# Designing a minibinder for flagellar FliJ

The target is the flagellar protein FliJ from Desulfofustis.

Target sequence: MKPFSLDTVLNHRKRLLNLARGRFAEAQSEYNTVKLQVEQCVAERSGLIDTLAERQRDGIDIDEHVRFANRIDLLKTELERLQRRLQKKHEIVLRERQHLLQKSKEHQVLERLKQRQDAQWRQYLERNEAKALDEVAIMANTRKYR

Starting minibinder: MKELPYKVTEKAVEINEDGTEIVRVEVRLFDPDTGEEVYPTVFIFRADEDYDDLELAQIAERAYYLRQ

Modelled complex:
């Protein structure tokens, strides 16, 4: 008379939820790595621009000026590449967040169902225990007139 | 991309310890709409490298636009 147990399905859903948590954390870590690379590229490029501006006033070897300009140009191209990569990593983070939310909701639904089922079973057992105790009391009275 | 007005002025000729002649040239770029100076540069190069004013202005102009 005990209702069917949900424990095996709940354990599976919990495992899937934990896997989704790991995937989301990895996606966030990869995003943060590329974000740092973008920030470093911006800082290097800005520093070169500032250094060139300072040297321009005092006189700069023309070959050195061209080398600074070439490096600034190269970093601009690299920054554009990194920004595209950052956008792709951001899209992955959003996708994994939605996947995680879905797995969390699926687990919560079964968890609530299990809690309700367990409470109903406990109530059933309590009613049957009270019934059995009433029957014992009736039998004790009946024996008195024998 | 439009060429910027420019002005090139020779500032100095120097002789290094080894006898090499070094030229210092000021290159000034101007905004054609406002007339204001946007990229002043002093270039240093060997006299025998024979850069003309347009070449110097183009080098400065490229660097100015790369800041964009």
């Amino acid at each position: 008379m005990k209702p069917f147990s949900l424990d095996t399905v709940l354990n599976h859903r919990k495992r899937l939820l934990n896997l989704a948590r790991g995937r989301f954390a990895e996606a966030q870590s990869e995003y943060n790595t590329v974000k740092l690379q973008v920030e470093q590229c911006v800082a290097e490029r800005s520093g070169l621009i500032d250094t060139l501006a300072e040297r321009q006033r005092d006189g700069i070897d023309i070959d050195e000026h061209v080398r600074f300009a070439n490096r600034i140009d190269l970093l601009k191209t690299e920054l554009e590449r990194l920004q595209r990569r950052l956008q792709k990593k951001h899209e992955i983070v959003l996708r994994e967040r939605q996947h995680l939310l879905q797995k969390s909701k699926e687990h919560q639904v079964l968890e609530r169902l299990k809690q309700r089922q367990d409470a109903q079973w406990r109530q059933y057992l309590e009613r049957n225990e009270a019934k059995a105790l009433d029957e014992v009391a009736i039998m004790a009275n009946t024996r008195k007139y024998r | 991309m439009k060429e910027l007005p420019y002005k090139v002025t020779e500032k100095a000729v120097e002789i290094n310890e080894d006898g090499t002649e070094i030229v210092r040239v000021e290159v000034r770029l101007f905004d054609p709409d406002t007339g204001e100076e946007v990229y002043p540069t002093v270039f240093i190069f060997r006299a025998d490298e024979d850069y003309d004013d347009l070449e110097l202005a183009q080098i400065a102009e490229r660097a100015y636009y790369l800041r964009q």

All structures here are modelled, so every effect on binding is a prediction rather than a measurement.

## Round 1

What does Tyr39Leu/Val42Tyr/Phe43His do to the starting binder?

Result: It scores far below the start, with no reliable binding mode. In the starting binder, loop residue Tyr39 hydrogen-bonds to target Gln56 and His65, which leucine's side chain cannot do. On strand 4, Val42 lies against target Gly59, and Phe43 against target Ile62 and His65. Any of the three mutations could be responsible.

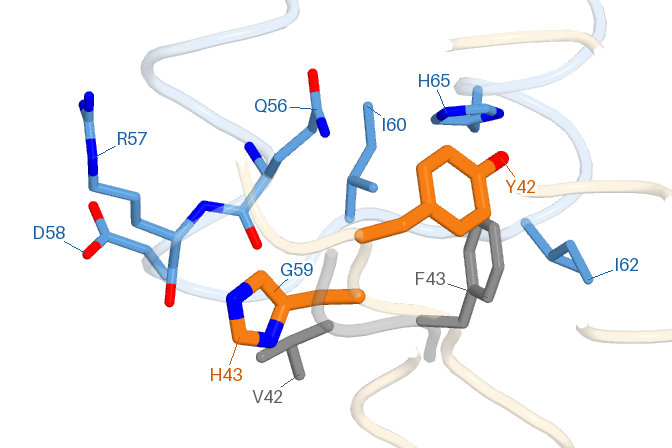
Val42Tyr/Phe43His overlaid on the earlier pose near target Gly59, Ile62 and His65, with old side chains gray, new ones orange and target residues blue. Throughout, dashed lines are the polar contacts of just the one model drawn; a bond that most other predictions lack is treated as absent in the text.

## Round 2

How does Phe43Asp/Ile59Val fare?

Result: The modelled interaction gets much weaker, and the placement is uncertain. Binder Phe43 and helix residue Ile59 both cover target Ile62. A charge and a shorter side chain probably shield this hydrophobic residue poorly.

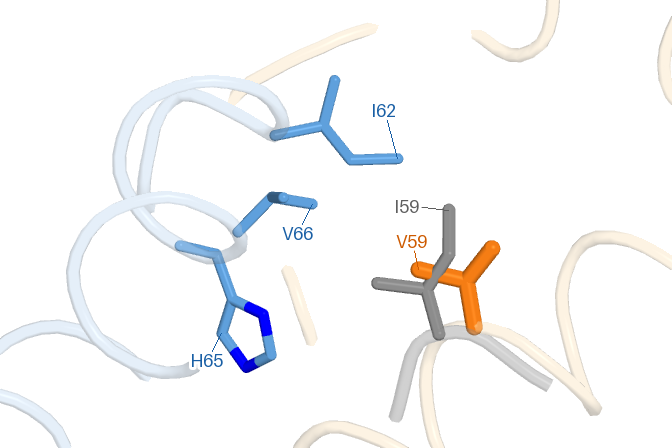
Ile59Val overlaid on the earlier pose, beside target Ile62, His65 and Val66.

## Round 3

What about Thr41Asn/Phe43His/Arg62Tyr?

Result: It is far inferior by the score and docks unconvincingly. The original Thr41 rests on target Gln56, while the binder's helical Arg62 hydrogen-bonds to target Asn70 and forms a salt bridge with Asp73. Neutral tyrosine cannot replace that bridge.

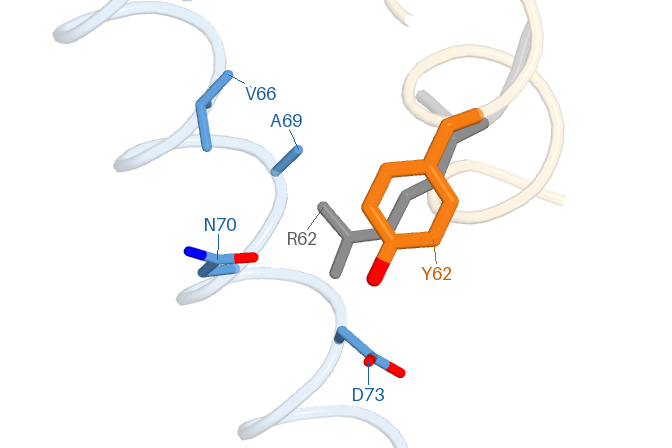
Arg62Tyr overlaid on the earlier pose, near target Asn70 and Asp73.

## Round 4

Where does Arg24His/Phe43Ile/Ile44His land?

Result: It scores below the start. Binder position 24, on strand 3, loses its hydrogen bond to the backbone of target Asp58, and Ile43 keeps target Ile62 but lets go of His65. Binder His44 adds a bond to target Asp61's backbone, apparently too little to compensate.

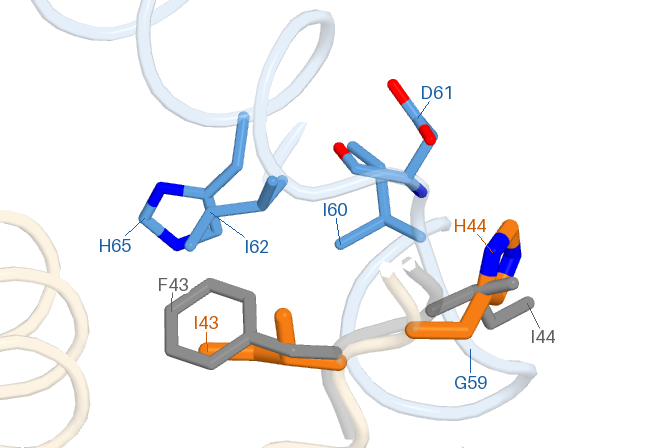
Ile44His/Phe43Ile beside target Asp61, Ile62 and His65.

## Round 5

Does Val42Tyr/Arg62Met help or hurt?

Result: It is predicted to weaken binding greatly, leaving no dependable pose. Binder Val42 pairs its backbone with target Gln56 and Ile60, an arrangement a bulky ring might crowd. Methionine also lacks the charge to pair with target Asp73.

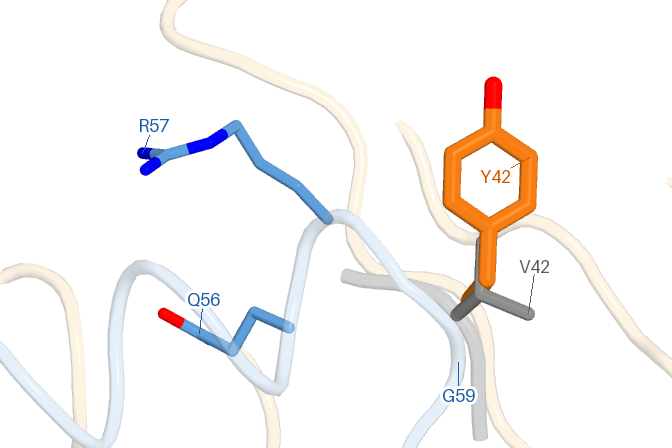
Val42Tyr near target Gln56, Arg57 and Gly59.

## Round 6

What follows from Phe43Glu/Phe45Ile/Arg62Lys?

Result: The variant scores far below the start and cannot be placed with confidence. Both binder phenylalanines lay against target Ile62, an unlikely partner for glutamate. Lysine preserves arginine's charge, but its adequacy cannot be judged amid these changes.

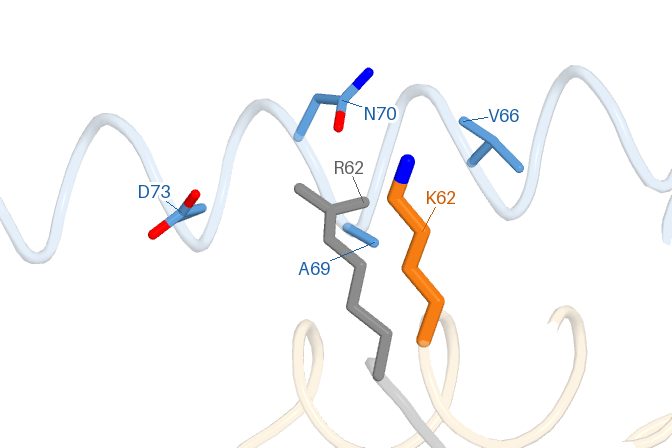
Arg62Lys overlaid on the earlier pose, near target Asn70 and Asp73.

## Round 7

And Pro40Thr/Tyr51Thr/Arg62Asn?

Result: The modelled interaction becomes far weaker, its geometry unresolved. In the binder's loops, Pro40 made a backbone hydrogen bond to target Gln56, and Tyr51 touched target Ile62. Replacing them may loosen both contacts, while asparagine forfeits the salt bridge.

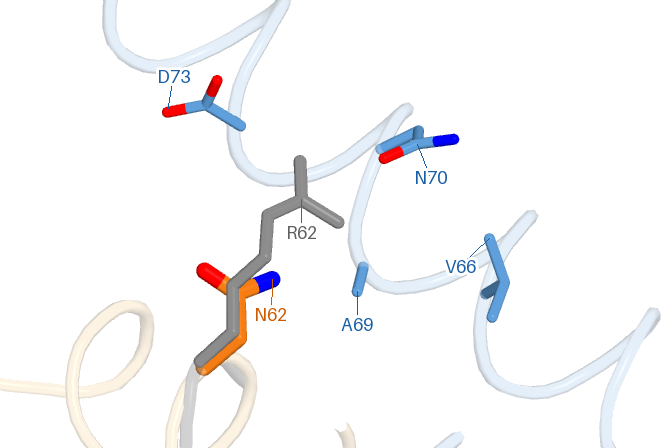
Arg62Asn near target Asn70 and Asp73.

## Round 8

How does Phe45Ile/Arg67Gln compare?

Result: It scores above the start and becomes the best design so far. Binder Ile45 still meets target Ile62, and helix residue Gln67 still meets target Ile49. Binder Ile59 gains target His65 and Val66, and binder Glu49 no longer sits near the like-charged target Asp63. These shifts may outweigh a lost backbone bond between binder Ile44 and target Ile62.

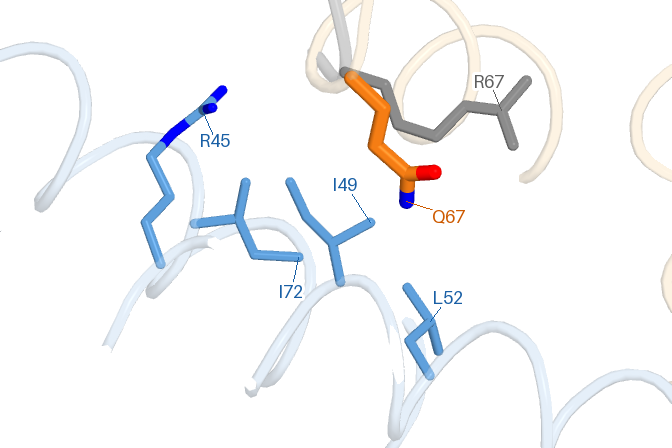
Arg67Gln near target Arg45, Ile49 and Leu52.

## Round 9

What happens with Val42Thr/Phe43Arg/Ala63Gly?

Result: It is far inferior by the score to the round 8 design, with no credible docking. Arginine brings charge where Phe43 covered target Ile62 and His65, and threonine adds polarity beside target Gly59. Binder Ala63 only grazed the target, but glycine could destabilize its helix.

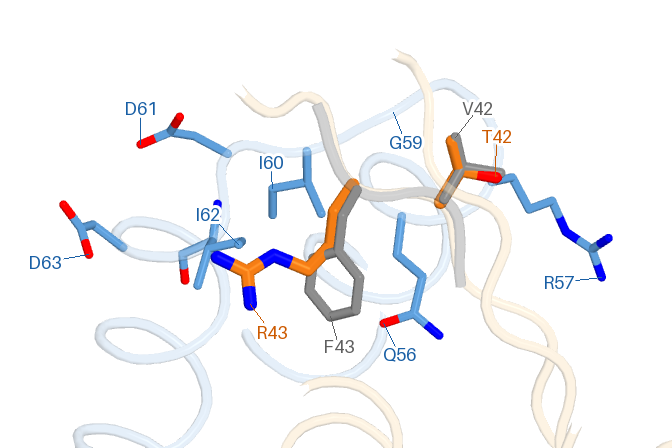
Val42Thr/Phe43Arg overlaid on the earlier pose, near target Gly59 and Ile62.

## Round 10

What is the effect of Tyr51Phe/Leu56Phe?

Result: Binding is predicted to weaken sharply, and no pose is trustworthy. Binder Tyr51 has no stable target contact in the best design so far, whereas helix residue Leu56 touches target Ile62. A ring might fit badly there, but the contacts leave the cause open.

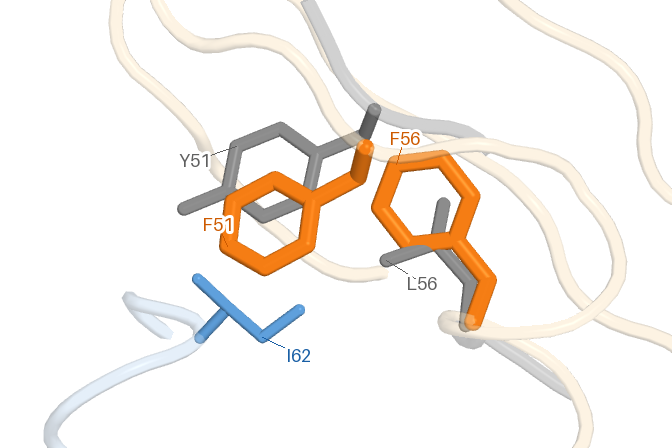
Leu56Phe/Tyr51Phe with target Ile62.

## Round 11

Where does Ile44Leu/Ile59Leu/Arg62Glu stand?

Result: It scores far below the best design so far, without a settled pose. The leucines reshape side chains that touched target Gly59, His65 and Val66. The likelier problem is glutamate, which would repel target Asp73.

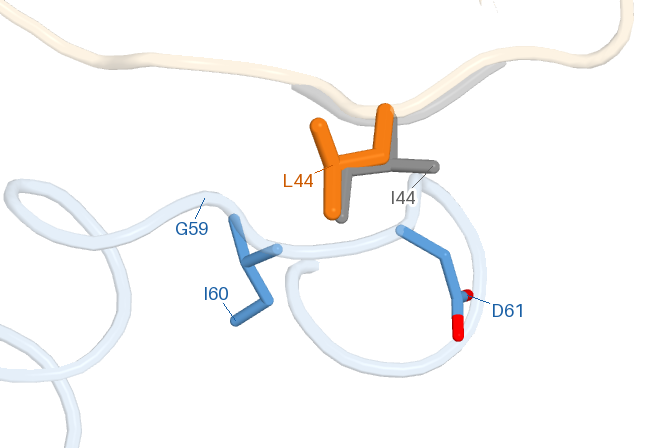
Ile44Leu near target Gly59, Ile60 and Asp61.

## Round 12

What comes of Val42Ile/Ile44Thr/Gln67Met?

Result: It is superior by the score and is carried forward. Binder Ile42 keeps valine's contacts, while Thr44 restores the backbone pairing with target Ile62 and bonds to the backbone of target Asp61. Binder Met67 spreads from target Ile49 onto Leu52 and Ala53, a nonpolar patch suited to its flexible, hydrophobic chain. The three share the credit, despite a few lost contacts elsewhere and binder Glu49 again nearing target Asp63.

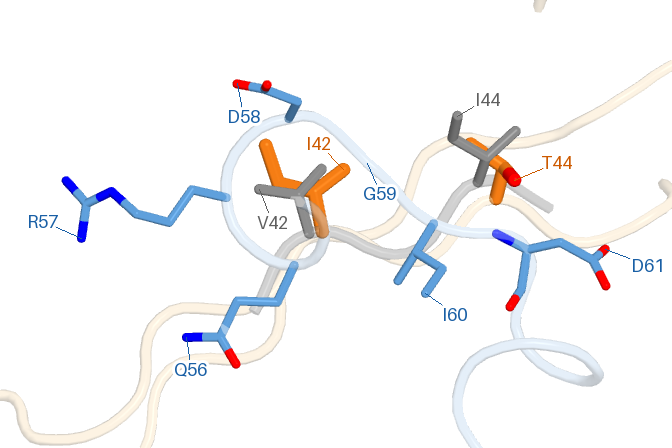
Val42Ile/Ile44Thr along target Gln56 to Asp61.

## Round 13

How does the binder take Leu56Trp/Leu66Phe/Met67Gln?

Result: The modelled interaction is much weaker than in round 12, and the pose is doubtful. Binder Leu66 sat against target Ala69 and Asp73, its backbone bonded to target Arg45. Larger rings may crowd the binder's helix, and glutamine probably surrenders methionine's extra packing.

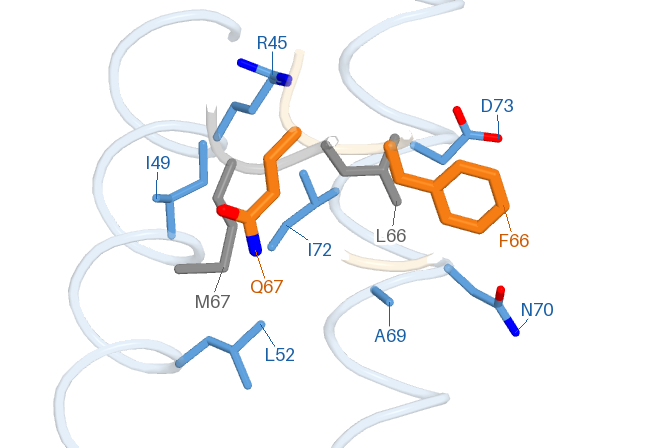
Leu66Phe/Met67Gln near target Arg45, Ile49, Ala69 and Asp73.

## Round 14

What does Phe43Ile/Arg62Glu/Leu66Glu bring?

Result: It is predicted to weaken binding severely, with no convincing complex. Two binder residues that contacted target Asp73 now share its negative charge, making repulsion plausible. Binder position 43 also loses its ring.

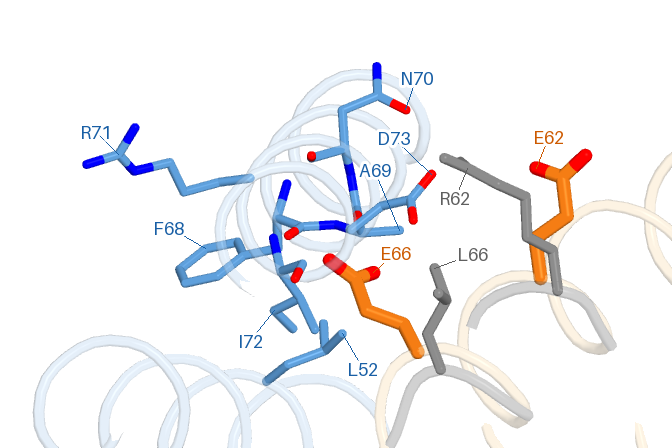
Leu66Glu/Arg62Glu overlaid on the earlier pose, near target Ala69, Asn70 and Asp73.

## Round 15

How does Tyr39His/Thr44Gly/Arg62His score?

Result: It scores below the best design so far. Binder His39 keeps the bond to target Gln56 but loses His65, and Gly44 holds only target Ile60. Binder His62 merely brushes target Ala69, without bonding to Asn70 or Asp73. The thinner polar network probably explains the decline.

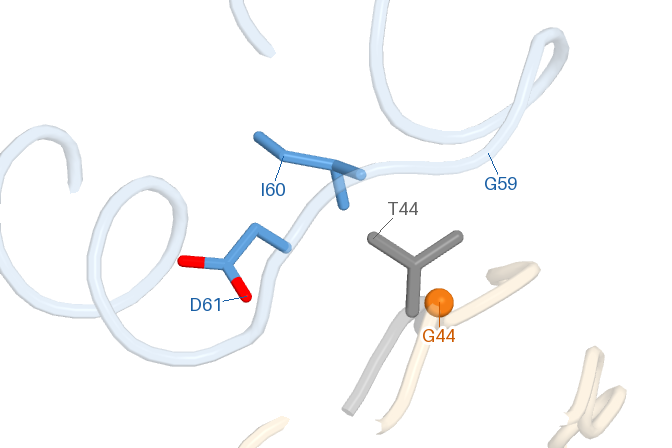
Thr44Gly near target Gly59, Ile60 and Asp61.

## Round 16

What about Tyr51Phe/Arg62Tyr?

Result: By the score it is far inferior, and its placement is unreliable. Binder Tyr51, touching target Ile62 in the round 12 design, loses only a hydroxyl, while position 62 loses its charge. Both mutations appeared in earlier low-scoring variants, so their effects remain entangled.

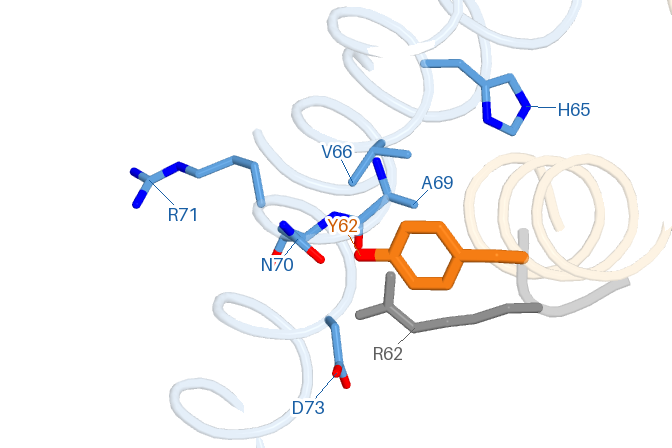
Arg62Tyr overlaid on the earlier pose, near target Asn70 and Asp73.

## Round 17

What does Tyr39Ser/Arg46Pro/Ile59Leu do?

Result: It is predicted to strengthen binding and is kept. Neither binder Ser39 nor Pro46, on strand 4, holds a lasting target contact, and Leu59 retains Val66 alone of its two target partners. Binder Thr44 gains packing on target Gly59 but loses its backbone bond to Ile62, which binder Leu56 now touches as Tyr51 withdraws. These contacts do not readily explain the gain.

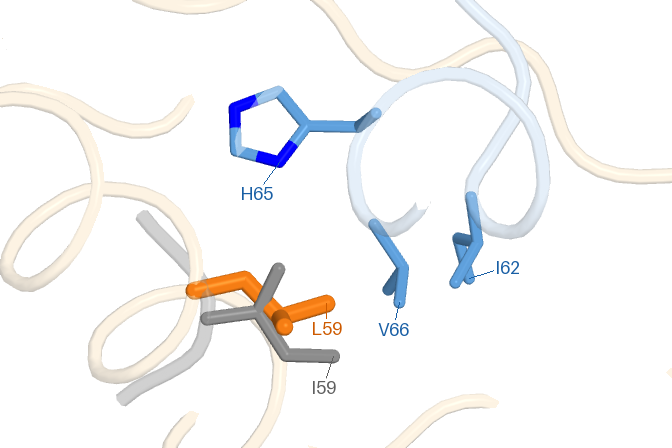
Ile59Leu beside target Ile62, His65 and Val66.

## What FliJ wants from a binder

The round 17 design is the best overall, combining the mutations of rounds 8, 12 and 17. It scores far above the start and has a confidently modelled interface.

Final sequence: MKELPYKVTEKAVEINEDGTEIVRVEVRLFDPDTGEEVSPTIFTIPADEDYDDLELAQLAERAYYLMQ

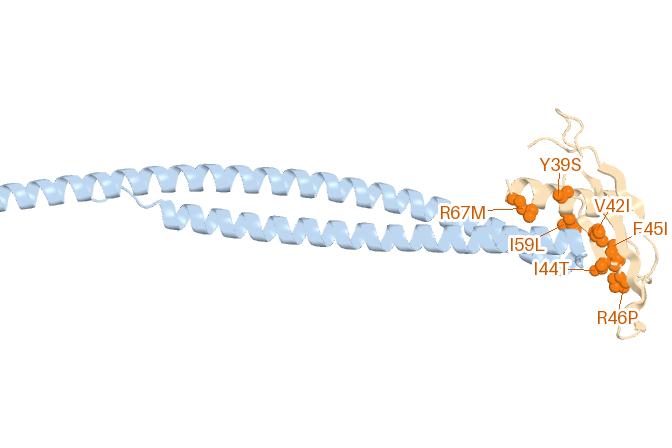
The final complex, with the target pale blue, the binder pale orange and side chains that differ from the start as orange spheres.

The predictions favor a binder strand whose backbone pairs with target Gln56 and Ile60, carrying a modest aliphatic residue at 42 and threonine at 44. Binder Arg24 and Thr41 support it at target Asp58 and Gln56. Target Ile62 is best covered by hydrophobic side chains, here Phe43, Ile45 and Leu56.

On the binder's helix, the models favor Arg62 facing target Asn70 and Asp73, with leucines at 59 and 66 against target Val66 and Ala69. Met67 covers target Ile49, Leu52 and Ala53. Binder Tyr39's hydrogen bonds appear dispensable.

Every variant replacing binder Phe43 or Arg62 scores lower, although no mutation is tested alone. The predictions argue for keeping both, and for avoiding charge at binder position 43, acids facing target Asp73, and bulky rings at binder positions 42, 56 and 66.